Substitutions at the interface between a nanobody and a bacterial nucleotidyltransferase domain

The surface covered by the binder combined a helical stretch, in which exposed hydrophobic side chains lay among charged ones, with a neighboring strand that offered both side chains and backbone groups. It belonged to a bacterial nucleotidyltransferase domain-containing protein, and the binder was a nanobody (VHH) of 119 residues. All structures were modeled, and every effect on binding is a prediction drawn from them rather than a measurement.

Target sequence: MAKKKIKTIIEYLKNLLEKRGFEIDKIILFGSYVRGNYREDSDVDIVVISKDFSGKDIFERAKMLGDIEWLLMEKFLIPLDIITMSPEDFKKGISPISQYAKEGEVIYG

Starting nanobody: QVQLVESGGGLVQAGGSLRLSCTASGRTIYAYLNAWFRQAPGKEREFLATVFGRSGNTYYMDSVKGRFTISRDKGKNTVYLQMDSLKPEDTAVYYCTALVSGRGPEEYWGQGTQVTVSS

This is the structural model for those sequences.
Amino acid sequence: MAKKKIKTIIEYLKNLLEKRGFEIDKIILFGSYVRGNYREDSDVDIVVISKDFSGKDIFERAKMLGDIEWLLMEKFLIPLDIITMSPEDFKKGISPISQYAKEGEVIYG
Amino acid sequence: QVQLVESGGGLVQAGGSLRLSCTASGRTIYAYLNAWFRQAPGKEREFLATVFGRSGNTYYMDSVKGRFTISRDKGKNTVYLQMDSLKPEDTAVYYCTALVSGRGPEEYWGQGTQVTVSS
């Protein structure tokens, strides 16, 4: 996937989140794509870090995103995982997702 | 109409293991993420673990991390919860869930399966 296309996707995502009232701390690109070991069937993983996710489980956070995943698929035709994280979870760094996010490329924030 | 159906619950001794299964009945659905919850009598429903449908990334609450494993059978629309090192405090009704992405996200819940861990 071209770097330019990923940047466009993240700008679109950022705009959607801001219009819905989210305060975004960081958006991070991570996973096999960032580590240089990606394959054609690899997914693109995006982490959105926001204090608005504090105190909620990941299922609740996914519901807070509403139709964002669908809108991204419709516009870009790319399957994306949007992983949500509080700043506290990111700082802790003990979960598998926190580990992946720390290895990722910060695109915004 | 889609319904999630849990199975695999039962009575087990402390330290034992159980494997719960969750299968969509009716049409096949592609879940954005699947999760397991539980509810003990008189308590609030508790989130336990989740798995993303595309990446397979998993998340666990500290209370079950290292003891429970969520997984998914890609070809069969089935989600599992492997529960090891069970404790009496794990006694609850266990529910599987699916969140399906779309113009209006759809949230599905199973009917629940009882897990009872005796001391």
């Amino acid at each position: 996937m071209a770097k330019k296309k990923i940047k466009t996707i993240i700008e679109y995502l950022k705009n959607l989140l801001e219009k819905r009232g989210f305060e975004i701390d960081k958006i991070i690109l991570f996973g096999s794509y960032v580590r240089g070991n990606y394959r054609e069937d690899s997914d693109v993983d995006i982490v959105v870090i926001s204090k608005d996710f504090s105190g909620k489980d990941i299922f609740e956070r996914a519901k807070m995103l509403g139709d964002i995943e669908w809108l991204l698929m419709e516009k870009f035709l790319i399957p994306l995982d949007i992983i949500t994280m509080s700043p506290e979870d990111f700082k802790k760094g003990i979960s598998p997702i926190s580990q992946y996010a720390k290895e990722g490329e910060v695109i915004y924030g | 109409q889609v319904q999630l159906v849990e199975s695999g619950g039962g009575l087990v001794q402390a330290g034992g293991s159980l494997r719960l299964s969750c299968t969509a009945s009716g049409r096949t659905i592609y879940a954005y993420l699947n999760a397991w919850f539980r509810q003990a009598p008189g308590k609030e429903r508790e989130f336990l673990a989740t798995v993303f449908g595309r990446s397979g990334n998993t998340y666990y609450m500290d209370s079950v991390k290292g003891r429970f494993t969520i997984s998914r059978d890609k070809g069969k629309n089935t989600v599992y919860l492997q529960m090891d090192s069970l404790k009496p405090e794990d006694t609850a009704v266990y529910y599987c869930t699916a969140l399906v992405s779309g113009r209006g996200p759809e949230e599905y819940w199973g009917q629940g399966t009882q897990v009872t861990v005796s001391s």

Residues are numbered sequentially along each chain, not by an antibody scheme. Initially, binder L33, A35, F37, T97 and L99 surrounded target F59, CDR2 reached the strand around target D81, and CDR3 ran along the helical face toward target W70. Each variant was made from, and compared with, the best design so far, termed the baseline.

1. The predicted verdict on G102->N with E107->R in the binder was much worse binding. Binder E107 had rested against target F59 and formed a salt bridge with target K63, while G102 only grazed target D67 and W70. The variant could not be placed reliably. Arginine would plausibly repel the target lysine, although the loss of a flexible glycine may also have contributed.

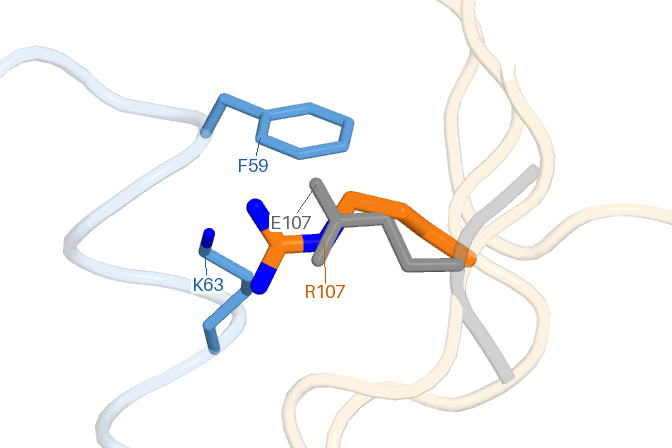
E107->R near target F59 and K63, with the variant laid onto the earlier pose, the old side chain in gray, the new one in orange and target residues in blue. Each close-up shows one of several predicted models, with close polar atoms joined by dashes; the description keeps to bonds found in a majority of the models.

2. After S101->V, the modeled interface was plausibly less stable. The binder's serine had formed a hydrogen bond with target E69, and no dependable binding mode emerged with valine. A branched side chain without a hydroxyl probably suited this polar site poorly.

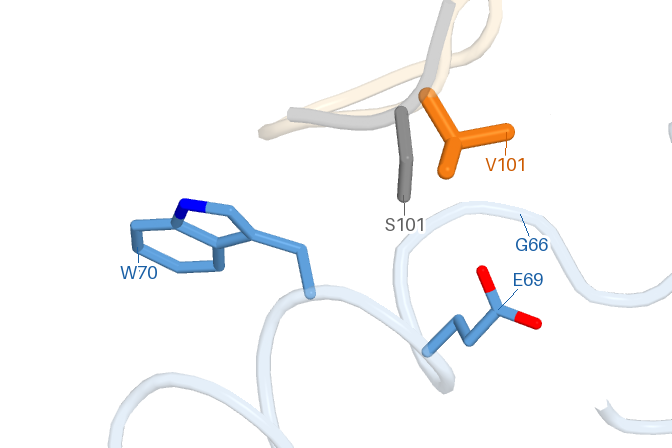
S101->V beside target G66, E69 and W70.

3. With R54->H and N57->F, recognition of the target was predicted to improve. Binder position 54 gave up a salt bridge with target E69, but histidine lay along target P79, L80 and D81 and made a backbone hydrogen bond to D81. Whereas N57 had scarcely reached the target, F57 settled against target F30, I83, I97 and Y100, and binder Y59 lost its contact with I97. Either the closer fit to the strand or the covering of this hydrophobic patch could explain the gain. Both substitutions entered the baseline.

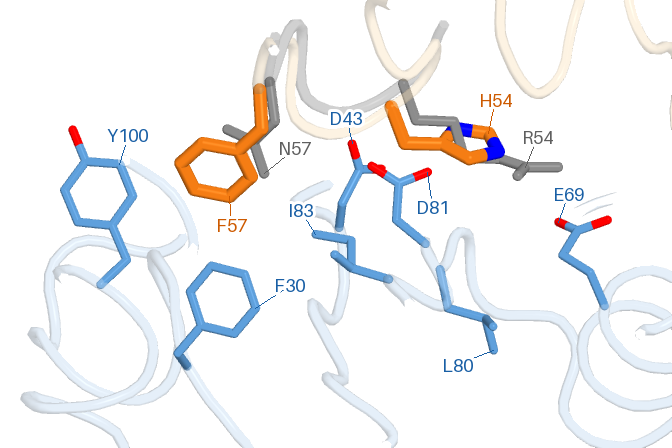
R54->H and N57->F with target F30, E69, L80, D81, I83 and Y100.

4. Once H54->S and F57->N were introduced, the nanobody became a much weaker binder in the model. No credible complex was obtained. The smaller polar side chains presumably could not replace histidine along the strand and phenylalanine on the hydrophobic patch, but their separate effects were unresolved.

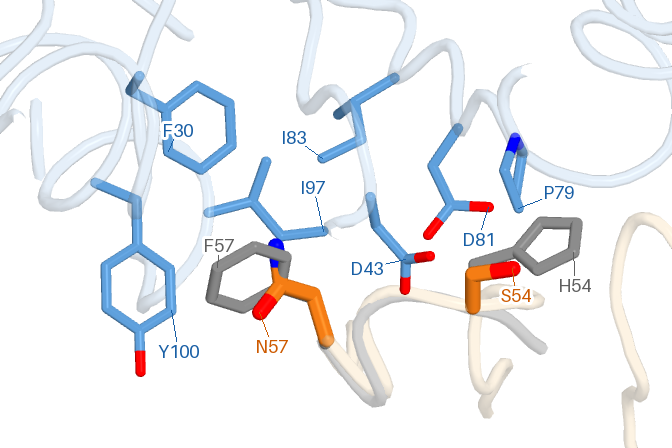
H54->S and F57->N with target F30, P79, D81, I83, I97 and Y100.

5. Our calculations indicated that F52->Y was roughly neutral toward complex formation. Tyrosine kept the packing against target D81 and I83 but not I58. Elsewhere, binder Y32 gained contact with target A62, and binder F47 lost contact with target F59. The added hydroxyl appeared tolerable without offering an advantage, and the baseline retained F52.

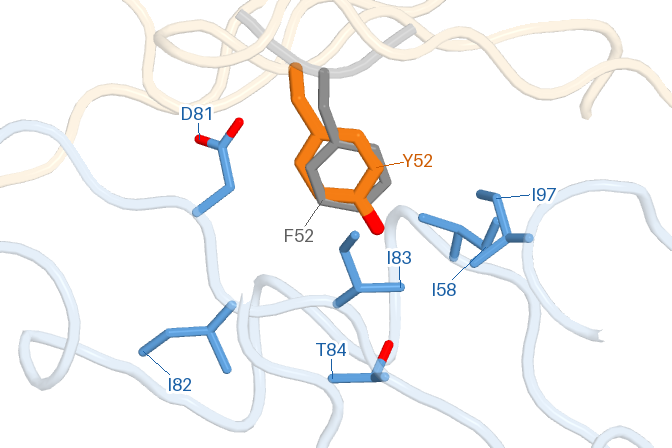
F52->Y among target I58, D81, I82 and I83.

6. For L33->I with S101->P, the computed verdict was a large deterioration in binding. Binder L33 had contacted target F59, and S101 had bonded to target E69, whereas the variant had no well-defined placement. Proline removes both the hydroxyl and the backbone amide hydrogen, and isoleucine branches closer to the backbone than leucine, so either could have disturbed the fit.

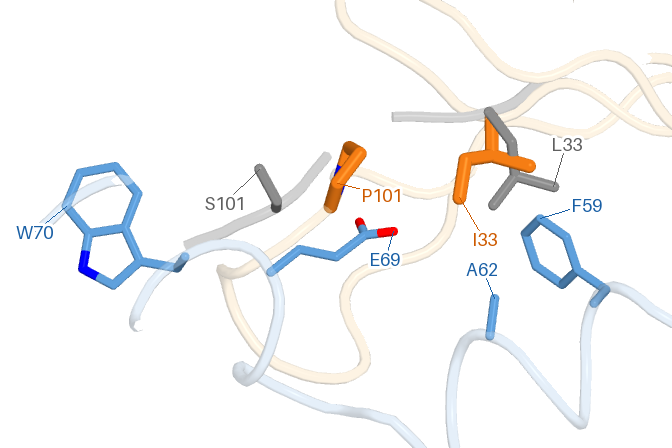
L33->I and S101->P near target F59, A62, E69 and W70.

7. The predicted interface after R103->P was plausibly more stable. Both residues packed against target W70, so the contacts did not explain the difference. Proline may have stiffened CDR3 while presenting a compact nonpolar ring to the indole. It was carried forward.

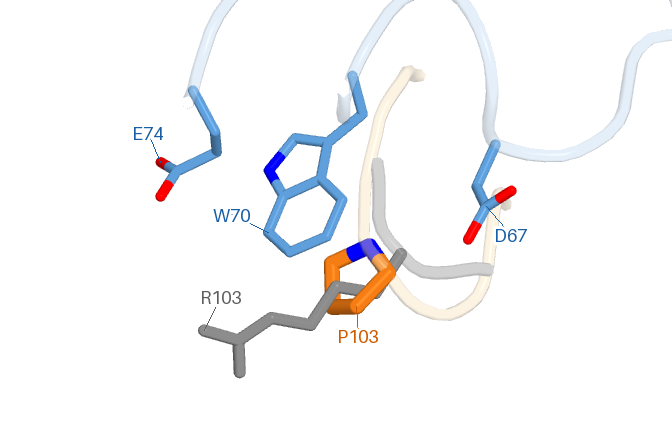
R103->P beside target D67, W70 and E74.

8. When H54->T and P103->R were made together, recognition was expected to deteriorate sharply. In the baseline, H54 lay along target P79, L80 and D81, with hydrogen bonds to target E69 and D81, whereas threonine contacted only target D43. Arginine still met target W70, but binder P105 lost target D67. Withdrawal from the strand probably compounded the cost of undoing the preceding substitution.

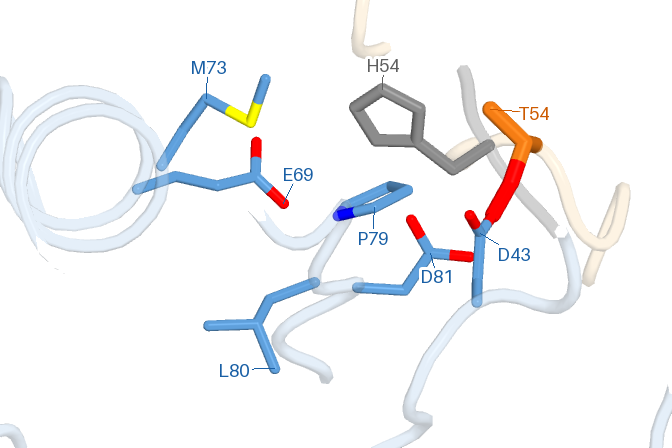
H54->T with target D43, E69, P79, L80 and D81.

9. With L99->E and G102->F in place, the nanobody was predicted to bind far more weakly. Binder L99 had packed against target F59, A62 and K63, and G102 had merely brushed the helical face. The variant yielded no trustworthy pose. Burying a carboxylate beside target F59 would be costly, and phenylalanine may have crowded the loop.

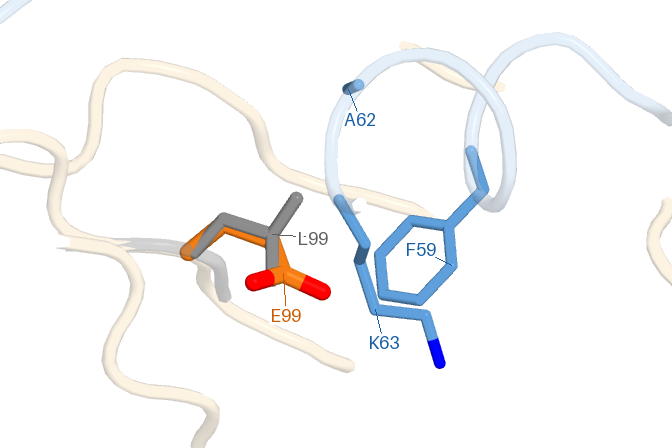
L99->E near target F59, A62 and K63, with the variant superimposed on the earlier pose.

10. The calculations showed A31->T to be about neutral toward complex formation. Neither residue made a persistent target contact, which was consistent with a tolerant position. Binder Y32 gained contacts with target A62 and L65, and binder L33 with A62, but these brought no clear benefit and the baseline was unchanged.

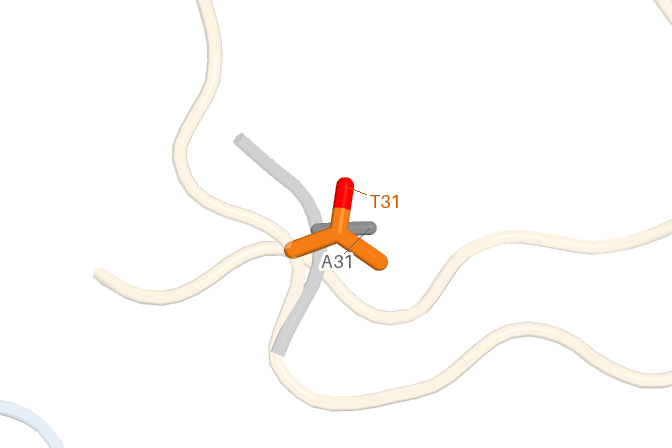
A31->T, with no target residue near enough to be drawn.

11. The modeled verdict on S101->G with G102->D was greatly worsened binding. Binder S101 had hydrogen bonded to target E69 and the backbone of W70, whereas glycine hardly touched W70. The new D102 did pack against that tryptophan. The lost bonds offered one explanation, in keeping with variant 2, and an added negative charge near the target's acidic residues offered another.

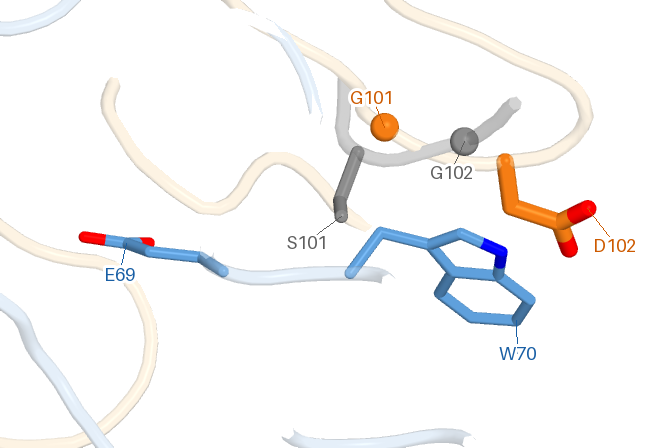
S101->G and G102->D beside target E69 and W70.

12. After A31->T and Y32->K, the computed interface was plausibly more stable. Binder Y32 had simply leaned on target E69, while lysine added a salt bridge to it and hydrogen bonds to the backbone of target A62 and G66. Binder Y30 gained contacts with target E69 and M73 and a bond to the L80 backbone, while binder P105 left target G66 and D67. Since T31 made no steady contact and had been neutral alone, the gain probably came from lysine, whose amino group suits both carboxylate and carbonyl oxygens. Both substitutions were retained.

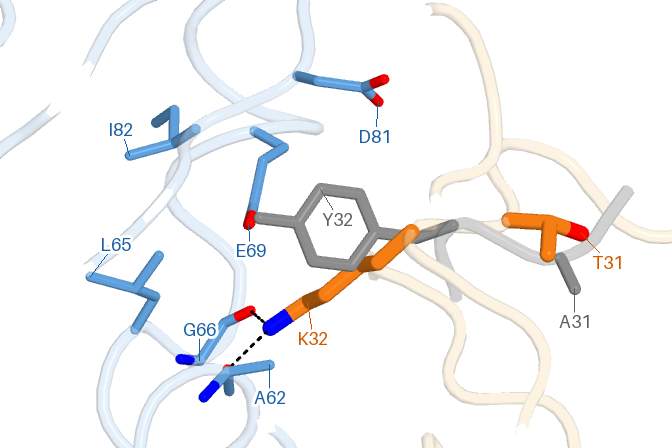
A31->T and Y32->K with target A62, L65, G66 and E69.

13. When F52->Y was made on this baseline, recognition was predicted to continue essentially unaltered. As in variant 5, the ring stayed against target D81 and I83 and lost I58, suggesting that this last contact mattered little. The substitution was not adopted.

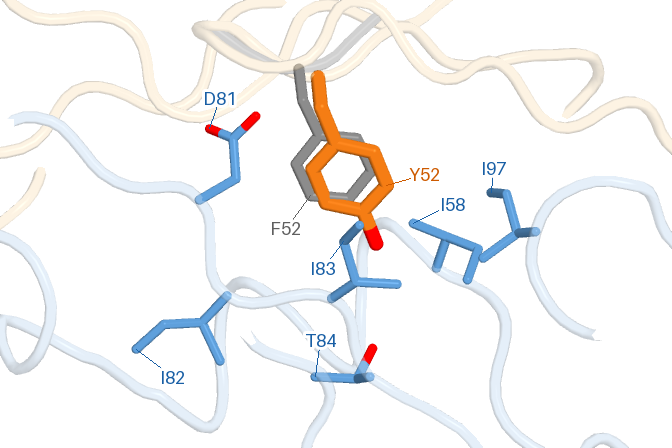
F52->Y near target I58, D81, I83 and I97.

14. Once F52->Y and F57->Q were introduced, the modeled binder was neither clearly tighter nor weaker. Y52 here contacted target I58, D81 and I83, although binder F47 lost I58. Glutamine no longer reached target F30 but still covered I83, I97 and Y100. Binder position 57 thus seemed not to require an aromatic ring, at least alongside Y52. The baseline stood.

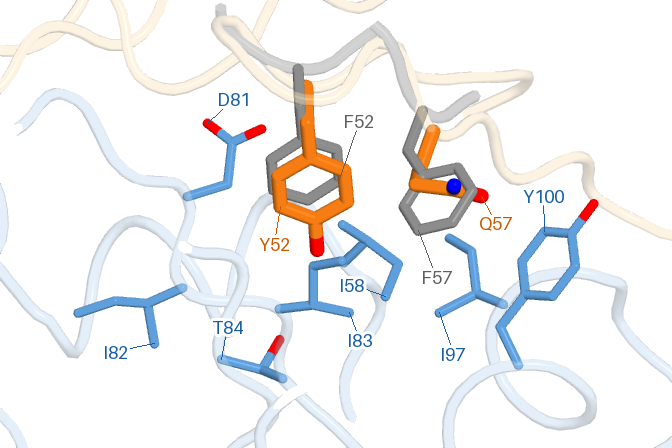
F52->Y and F57->Q with target I58, D81, I83, I97 and Y100.

15. Our calculations indicated that Y30->F with F52->L disfavored complex formation. Binder F30 kept contact with target M73 but lacked tyrosine's packing on E69 and its bond to the L80 backbone. L52 retained target D81 and I83 but not I58, and binder S101 lost its bonds to target E69 and W70. Because Y52 had shed I58 without penalty, the missing hydrogen bonds or the loss of the ring at position 52 were likelier causes.

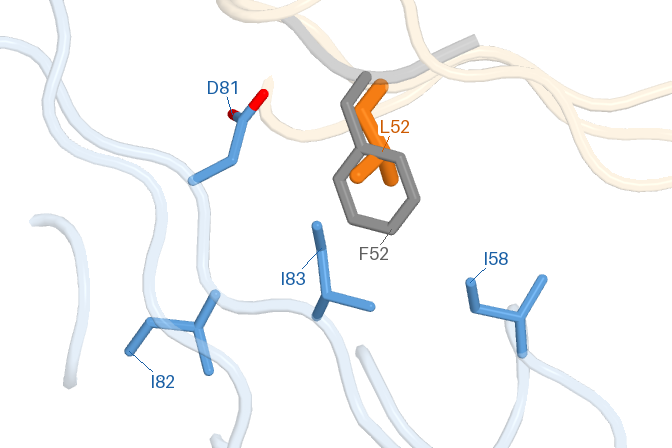
F52->L among target I58, D81, I82 and I83.

16. For F52->Y with T97->S, the predicted verdict was broadly steady binding. Tyrosine again met target D81 and I83, and serine preserved threonine's contact with target F59. The methyl group at binder position 97 therefore appeared dispensable in this setting. Neither substitution was kept.

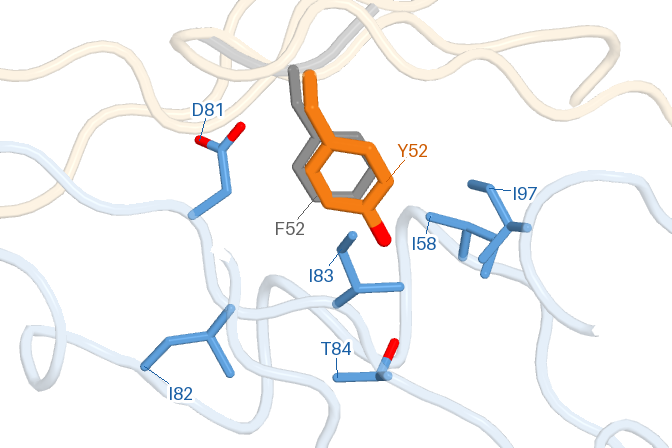
F52->Y beside target I58, D81, I83 and T84.

17. Following N34->Y, the modeled interface was plausibly more stable. Neither residue contacted the target consistently. Binder Y30 gained a hydrogen bond to target E74 while losing its contacts with E69 and the L80 backbone, binder S101 gained a bond to the target E69 backbone, and binder T50 lost target I58. The larger side chain may have repositioned the loops indirectly, although these mixed changes did not establish a mechanism. Y34 joined the baseline.

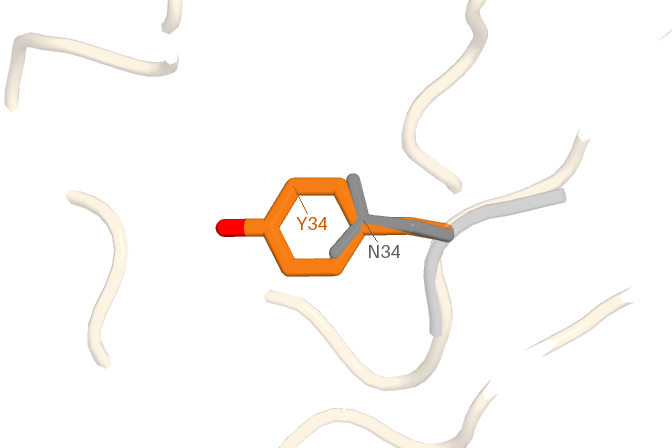
N34->Y, with no target residue close enough to be shown.

The best design overall was variant 17, which carried A31->T, Y32->K, N34->Y, R54->H, N57->F and R103->P. It was predicted to bind far better than the starting nanobody, and its interface was modeled with confidence.

Final nanobody: QVQLVESGGGLVQAGGSLRLSCTASGRTIYTKLYAWFRQAPGKEREFLATVFGHSGFTYYMDSVKGRFTISRDKGKNTVYLQMDSLKPEDTAVYYCTALVSGPGPEEYWGQGTQVTVSS

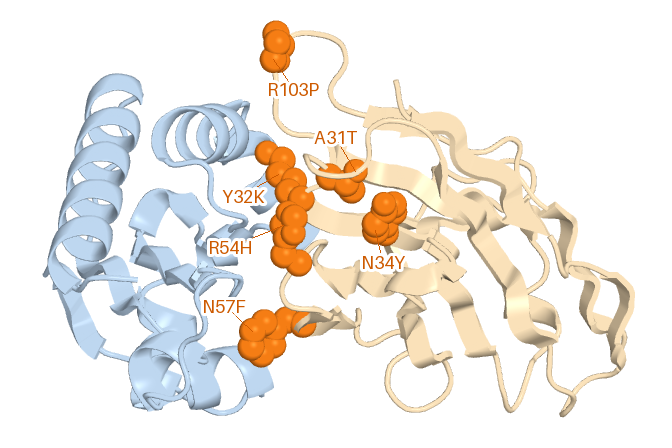
The final complex, with the target in pale blue, the binder in pale orange and the side chains that differ from the start as orange spheres.

Taken together, the predictions favored a largely nonpolar enclosure for target F59, supplied by binder L33, A35, F37, F47, T97 and L99, with binder E107 paired to target K63 at its edge. Around target E69 they favored hydrogen bond donors, namely lysine at binder position 32 and serine at 101, both of which also engaged the target backbone. Proline was preferred to arginine at binder position 103 against target W70, and tyrosine to asparagine at 34, while binder Y30 reached target W70, M73 and E74. Along the strand, the favored arrangement placed binder H54 and S55 against target D81, phenylalanine or tyrosine at 52, and a side chain at 57 long enough to cover target I83 and Y100.

The predictions argued most consistently against replacing binder S101, since every variant that did so fared worse. They also cautioned against a charge at binder position 99, a positive residue at 107, small polar residues at 54, replacement of G102, and loss of the Y30 hydroxyl or the ring at 52. Each of these latter changes was tested only alongside another substitution, so its individual cost remained uncertain.